# Editing a minibinder against Cas2

The target was the CRISPR-associated endoribonuclease Cas2 from Desulfovibrionaceae: MRQTYLIVYDIRDPVRLRRLAKIAEDYGLRMQKSVFQAELEDAELWQMKRRMLGIIDPEEDGIKIFRLCEACEAKRTGAGIGKPELPDRAWHVF

The starting design was a 68-residue minibinder: MRRFTEEDYRRAEEVVATFEDGNLVIRLFTADGRYYQHRYPQAEPVSKEDLRAVEATFRREIERAKER

Predicted complex (target, then binder):
């Protein structure tokens, strides 16, 4: 079954970053810097994961893959005015 | 489909990732308190650990943009 995924990666080294992006481009479309969206069957997802794991340095780099809800249409962009509320930053140290 | 621009990254002072109404929401805040945001509808809730990882990704991109 095909599912839509958001791939978010944090790569320290610029050479590895470029290599990872090249792999991601084989599977999907860039959404932001270090963020791709891909529609994949299970086998394609595993193939992509295997290729990406072959590039990264597990001590410096990370990859997160989220399954998106295609039926849940939502406004994807926007801008606003608000003071930054940073109380949630205490949660992130946990 | 729109992306955060290079200028958005250069102006950003802070990034906050939240899970709101079924969406992963990423906000880049500028020094004047304004923000730009993108939303990604999620099939499942996003943990706080995953929100922190997403913030780290964007924070690194902010740092890269300011180095140029």
């Amino acid at each position: 079954m095909r599912q839509t995924y958001l791939i978010v990666y944090d790569i320290r080294d610029p050479v590895r970053l470029r290599r990872l992006a090249k792999i991601a481009e084989d599977y999907g479309l860039r959404m932001q810097k270090s963020v791709f969206q891909a529609e994949l069957e299970d086998a394609e997802l595993w193939q992509m994961k295997r290729r990406m794991l072959g590039i990264i340095d597990p001590e410096e780099d990370g990859i997160k893959i989220f399954r998106l809800c295609e039926a849940c249409e939502a406004k994807r962009t926007g801008a606003g005015i608000g003071k930054p509320e940073l109380p949630d930053r205490a949660w992130h140290v946990f | 489909m729109r992306r955060f621009t290079e200028e958005d990254y250069r102006r950003a002072e802070e990034v906050v990732a939240t899970f709101e109404d079924g969406n992963l929401v990423i906000r880049l805040f500028t020094a004047d308190g304004r923000y730009y945001q993108h939303r990604y509808p999620q099939a499942e809730p996003v943990s706080k650990e995953d929100l922190r990882a997403v913030e780290a990704t964007f924070r690194r991109e902010i740092e890269r943009a300011k180095e140029r």

The site had three parts. The binder's N-terminal residues lay against target R30 to K33. Its third strand and the following loop ran beside target F66 to C69, pairing backbone to backbone. Its second helix covered target V8 to R12 and reached target K64 and F66.

All structures here were predicted, and every verdict on binding was computed from them rather than measured. Each mutant was built from the incumbent, the best design up to that point, and compared with it.

## Helix 2 and target V8 to R12

The first mutant was E14K+R64E. Binder E14 had no lasting target contact, while R64 hydrogen-bonded to the backbone of target I11 and R12. Carrying both edits, the binder was predicted to bind worse than the incumbent. The pose moved, K14 stayed clear of the target, and E64 formed a salt bridge with target K33, which lost its bridge to binder E6. Glutamate cannot donate hydrogen bonds to backbone carbonyls as arginine can, a plausible cost, although E14K may have contributed.

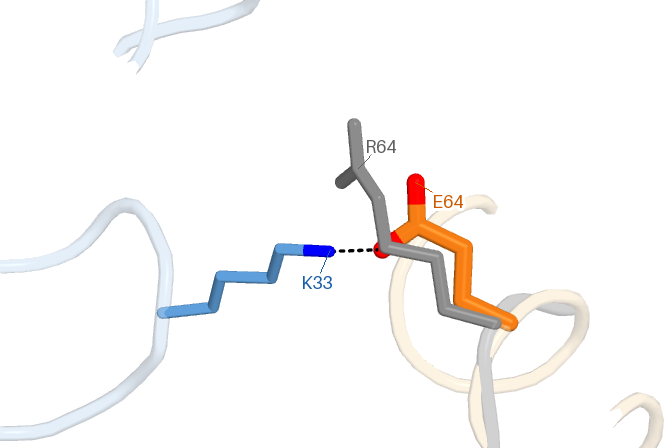
R64E near target K33, with the old binder laid onto the new pose, the old side chain gray, the new one orange and target residues blue. Only one of the repeated predictions is pictured each time, with dashes for its possible hydrogen bonds; some don't hold up in repeat predictions, and the text doesn't count them.

Y9W+R64E paired the same charge reversal with a larger ring at binder Y9, which rested against target K33. According to the structural model, the pair greatly decreased binding. No reliable placement emerged, so there were no new contacts to read. Tryptophan may have crowded K33, adding to the loss of the arginine.

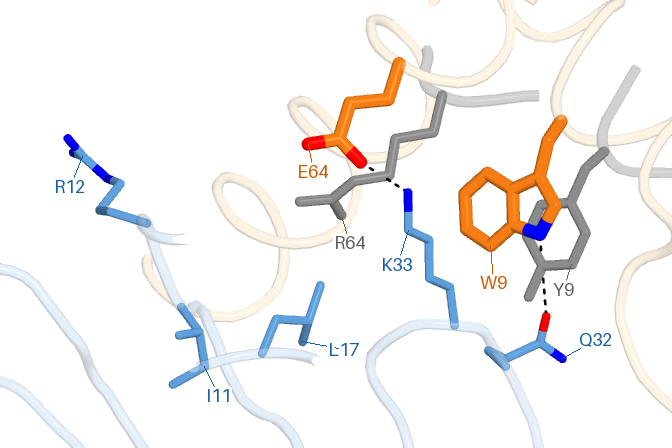
R64E and Y9W with target I11, R12, L17, Q32 and K33.

T57A trimmed a threonine that lay against target V8 and Y9. With this edit, binding was expected to be comparable, and the incumbent stayed. A57 touched target D10 instead, suggesting that either small side chain could sit here.

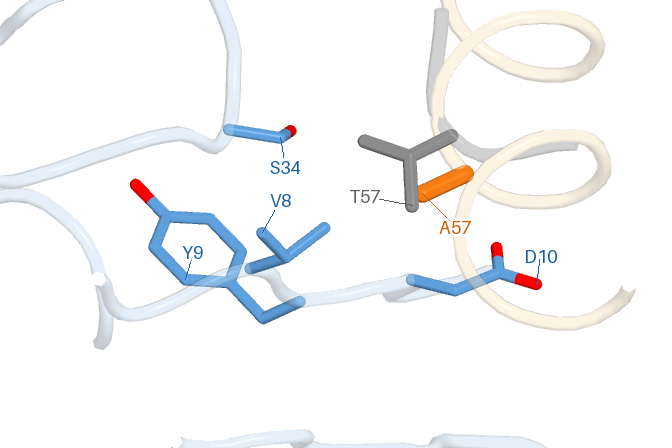
T57A with target V8, Y9, D10 and S34.

K48E+R64D put acids in place of K48, which had no persistent target contact, and R64, the partner of the target's I11 and R12 backbone. For this binder, the pair was predicted to hinder binding severely, and the complex could not be modelled with confidence. Aspartate lacks arginine's reach and donor groups, but the effect of K48E could not be separated out.

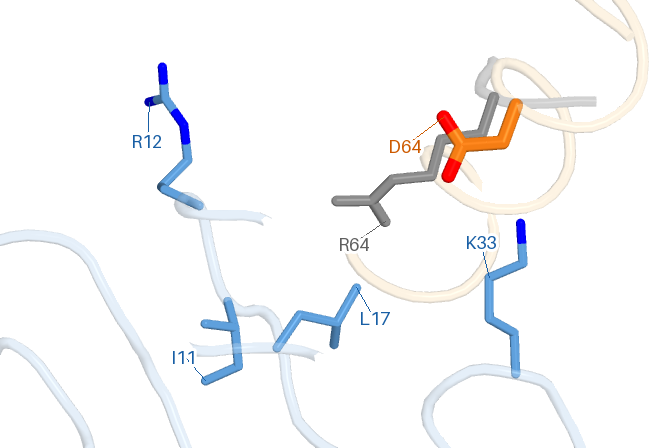
R64D with target I11, R12, L17 and K33.

## Strand 3 and the following loop

Q42Y replaced a loop glutamine that only grazed target L6 and F66 to C69. Carrying it, the binder was predicted to bind far worse than the incumbent, with no dependable pose. The long, rigid ring may have been too large for a position flanked by the backbone pairing of binder P41 and A43.

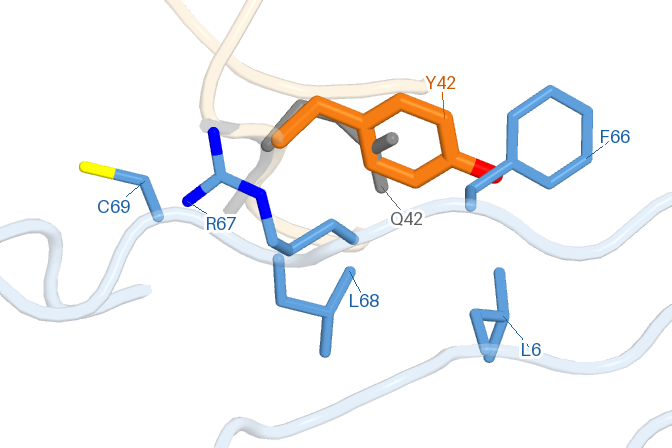
Q42Y with target L6, F66, R67, L68 and C69.

Y35T removed a strand tyrosine that brushed target G80, I81 and G82. In the model, it left binding essentially unaffected and was not kept. The pose shifted, and T35 made no regular target contact. The ring's glancing touch had probably been worth little.

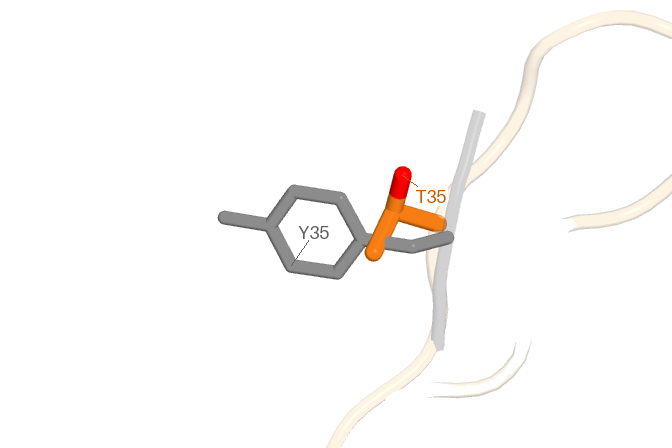
Y35T, with the old binder laid onto the new pose and no target residue near enough to draw.

## The N-terminal segment and scattered positions

F4V+E6M changed F4, which leaned on target Q32 and hydrogen-bonded to it through its own backbone, and E6, the salt-bridge partner of target K33. With both edits made, predicted binding was much poorer, and the binder's placement became uncertain. Methionine cannot form a salt bridge, and β-branched valine might have disturbed the backbone beside Q32. Either could have been responsible.

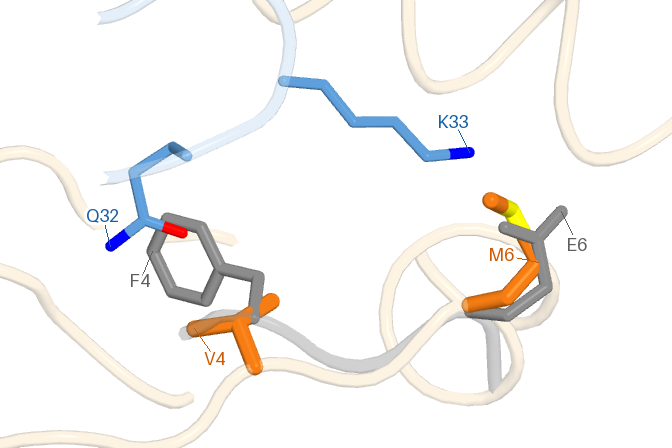
F4V and E6M with target Q32 and K33, the mutant laid onto the earlier design's pose.

R3L removed an arginine that lay against target R30 and M31 and hydrogen-bonded to the R30 backbone, despite the nearby positive charge. This edit was computed to hinder binding badly, leaving no trustworthy pose. Leucine would have eased the repulsion but given up the hydrogen bond, which may have mattered in this particular design.

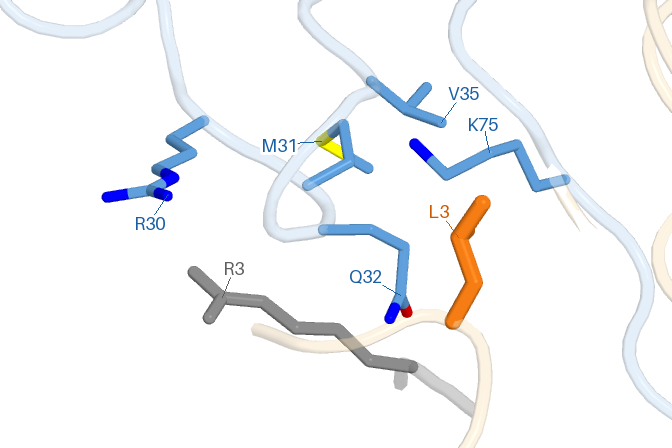
R3L with target R30, M31, Q32, V35 and K75.

E14D+A43S altered E14, away from the contacts, and A43, which touched target R67 and paired with its backbone. Carrying these edits, the binder was expected to bind far worse than the incumbent, and no convincing complex was found. A hydroxyl might have competed with the backbone pairing, or aspartate might have weakened the binder's first strand. The contacts did not settle it.

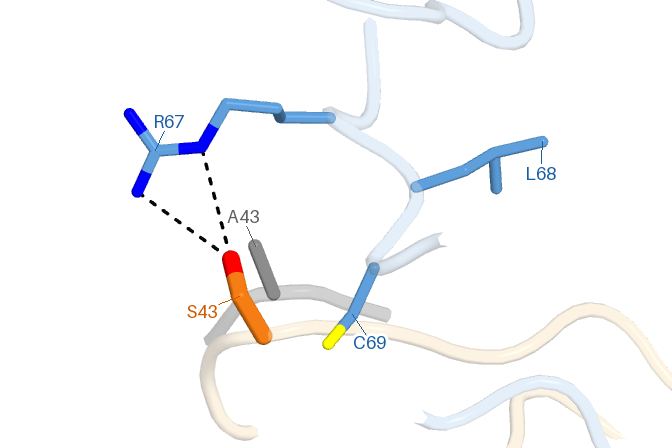
A43S with target R67, L68 and C69.

N23R changed a residue in strand 2 that had no sustained target contact. According to the model, it decreased binding. The pose moved, but R23 gained no partner, so the contacts did not explain the loss.

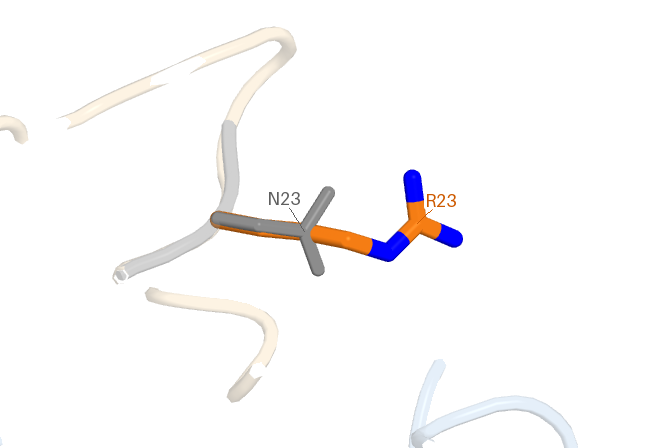
N23R, with the old binder laid onto the new pose and no target residue within drawing range.

## The loop beside target F66

Q42L returned to the glutamine that skimmed target L6 and F66 to C69. With this edit, predicted binding was far better, and the mutant became the incumbent. L42 settled against target F66 as the pose adjusted, while binder D50 lost its close packing with target K64. Leucine is about the size of glutamine but nonpolar, so it probably covered this hydrophobic surface without burying an amide or needing the room that tyrosine did.

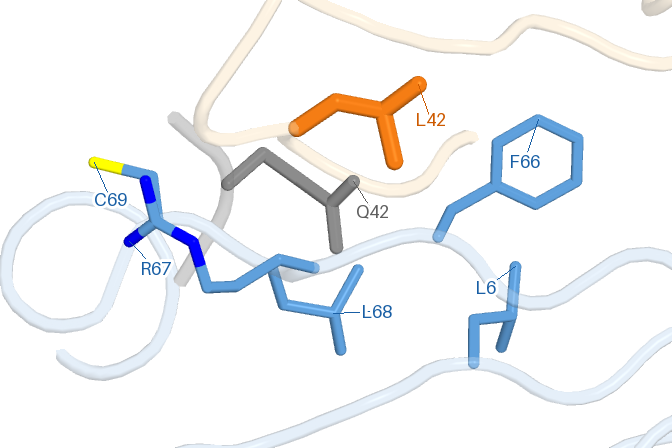
Q42L with target L6, F66, R67, L68 and C69.

## Around target Q32

F4L+E44D changed the phenylalanine lying on target Q32 and shortened the acid paired with target R67. For this binder, the pair was predicted to help binding, and both edits joined Q42L in the incumbent. L4 kept the backbone hydrogen bond to Q32 without the ring's packing, and D44 kept the salt bridge. In the shifted pose, binder H38 and the backbone of R2 gained hydrogen bonds to Q32, while Y40 lost its own. This rearrangement may explain the gain, but neither edit was tested alone.

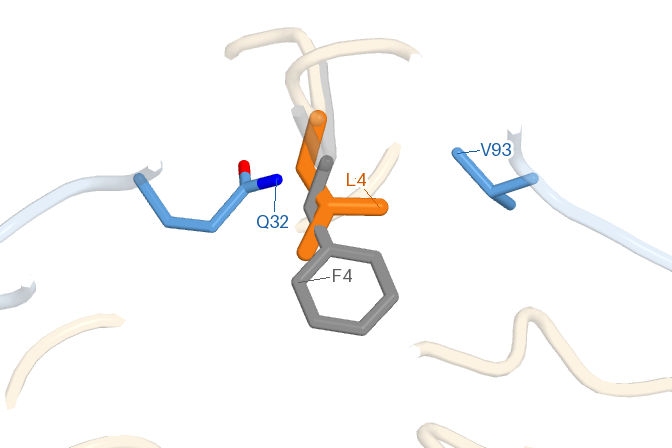
F4L with target Q32 and V93, the old binder laid onto the new pose.

R2Q+R3K replaced R2, whose backbone bonded to target Q32, and R3, which still lay on target R30 and bonded to its backbone. Carrying the pair, the binder was predicted to bind like the incumbent, which stayed. Q2 preserved the bond to Q32, as a main-chain contact allows. K3 left R30 for target M31, so the R30 bond appeared dispensable by this stage.

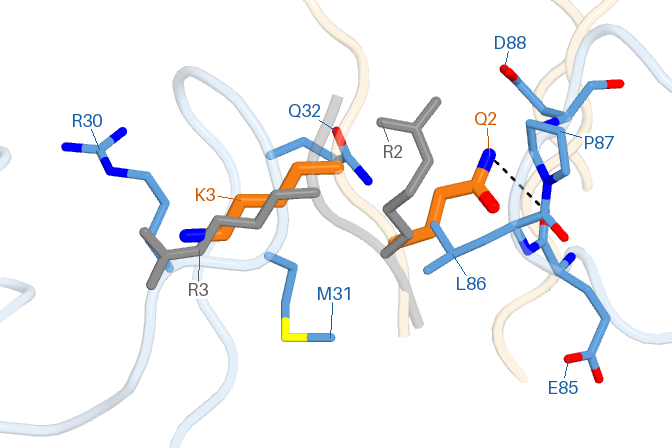
R2Q and R3K with target R30, M31, Q32 and E85 to D88.

R3P+T57A removed the same arginine along with T57, which touched target V8 and Y9 and now also hydrogen-bonded to the Y9 backbone. The model left binding about the same, and neither edit was kept. P3 merely grazed target M31 and Q32, and A57 again met target D10. The pose shifted, and binder R2 and L4 lost their bonds to Q32 while Y40 regained one, perhaps in compensation. Since proline was tolerated, a lost hydrogen bond was at best a partial explanation for the earlier R3L result.

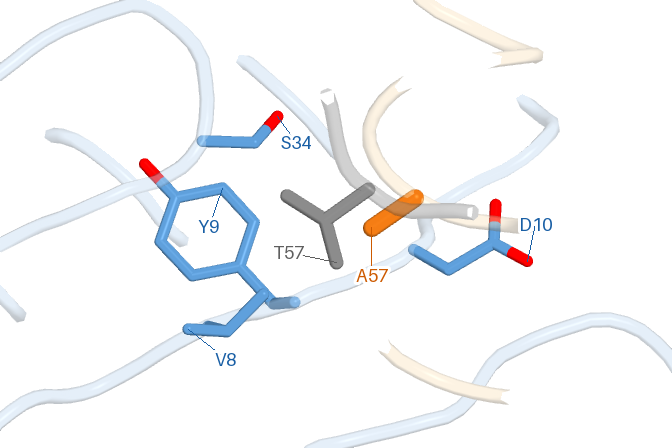
T57A with target V8, Y9, D10 and S34.

## Along target R67 to C69

H38L+A43F replaced H38, which touched and hydrogen-bonded to target Q32, and A43, which paired with the target R67 backbone and contacted R67 and C69. With both edits, binding was expected to be better, and this mutant became the incumbent. L38 stayed against Q32 without the hydrogen bond. F43 kept the alanine's contacts and added target L68. As the pose moved, binder Y40 and L42 also reached L68, and P41 closed onto target C69. Broader nonpolar contact was a plausible cause, though the credit belonged to the pair.

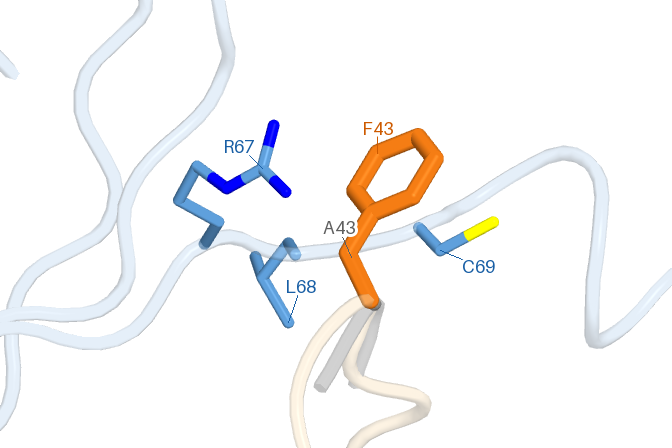
A43F with target R67, L68 and C69.

L42Y+R64E changed the leucine on target F66 and L68 and the arginine that bonded to the target I11 and R12 backbone and now touched target L17. The pair was predicted to hinder binding severely, with no credible pose. Both edits had appeared in poorer mutants before, so crowding at 42 and lost hydrogen bonds at 64 could each have contributed.

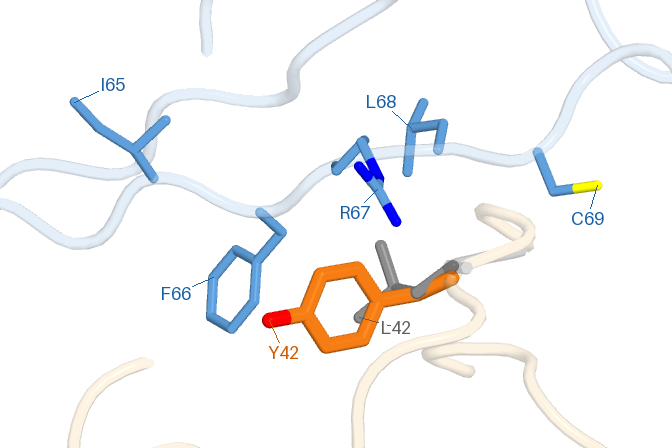
L42Y with target I65, F66, R67, L68 and C69.

F43A+T57A removed the ring lying along target R67 to C69 and the threonine on target V8 and Y9. Carrying both, the binder was predicted to bind like the incumbent, which was retained. A43 kept the backbone pairing and A57 touched target D10, but in the shifted pose binder positions 40, 42 and 43 all lost target L68. The ring and the L68 contacts therefore seemed inessential, hinting that H38L had mattered in the earlier gain.

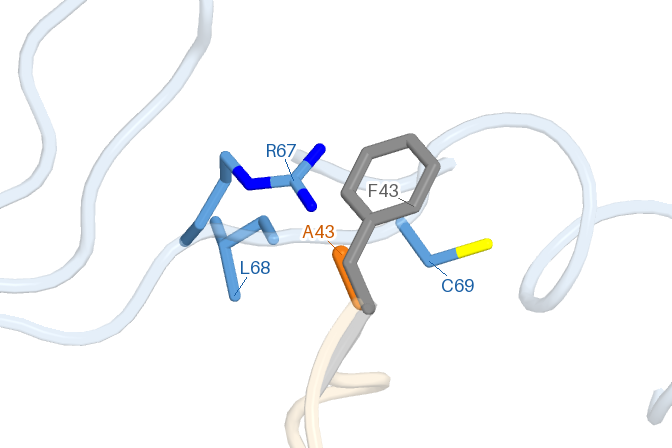
F43A with target R67, L68 and C69.

## The resulting interface

The best design carried F4L+H38L+Q42L+A43F+E44D. It had a confidently modelled interface and was predicted to bind far better than the start.

Its sequence was: MRRLTEEDYRRAEEVVATFEDGNLVIRLFTADGRYYQLRYPLFDPVSKEDLRAVEATFRREIERAKER

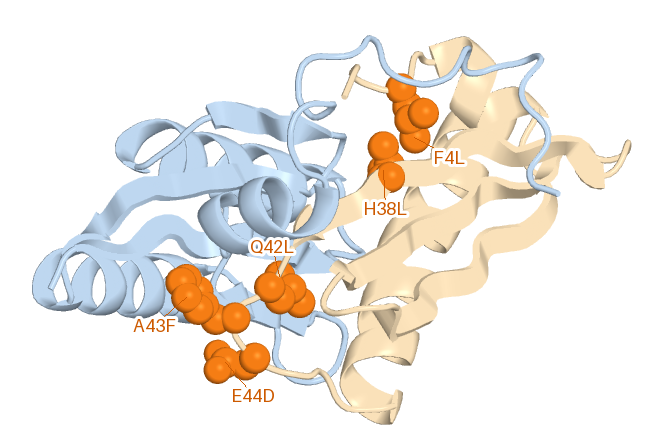
The whole final complex, with the target pale blue, the binder pale orange and side chains that differ from the start as orange spheres.

The predictions favored a medium-sized nonpolar side chain at binder position 42, against target F66. Leucine there was the only gain traced to a single edit, and both mutants with tyrosine fared far worse. On either side, binder residues 41 and 43 paired with the backbone of target C69 and R67, with alanine or phenylalanine acceptable at 43. An acid at 44 met target R67, while V46, D50 and V54 helped cover target F66.

Elsewhere, the predictions favored keeping arginine at 64 for the backbone of target I11 and R12. Every mutant with an acid there did worse, though each carried a second edit. Binder E6 and Y9 met target K33, D50 paired with target K64, and R60 with target D10, but none was tested alone. Leucines at 4 and 38 were accepted near target Q32, position 57 took threonine or alanine, and positions 2, 3 and 35 tolerated some change.

The models argued against R3L and N23R in the starting design, and against Y9W, F4V+E6M and E14D+A43S, where blame could not be assigned to one edit. As N23R showed, even a position with no target contact could lower predicted binding.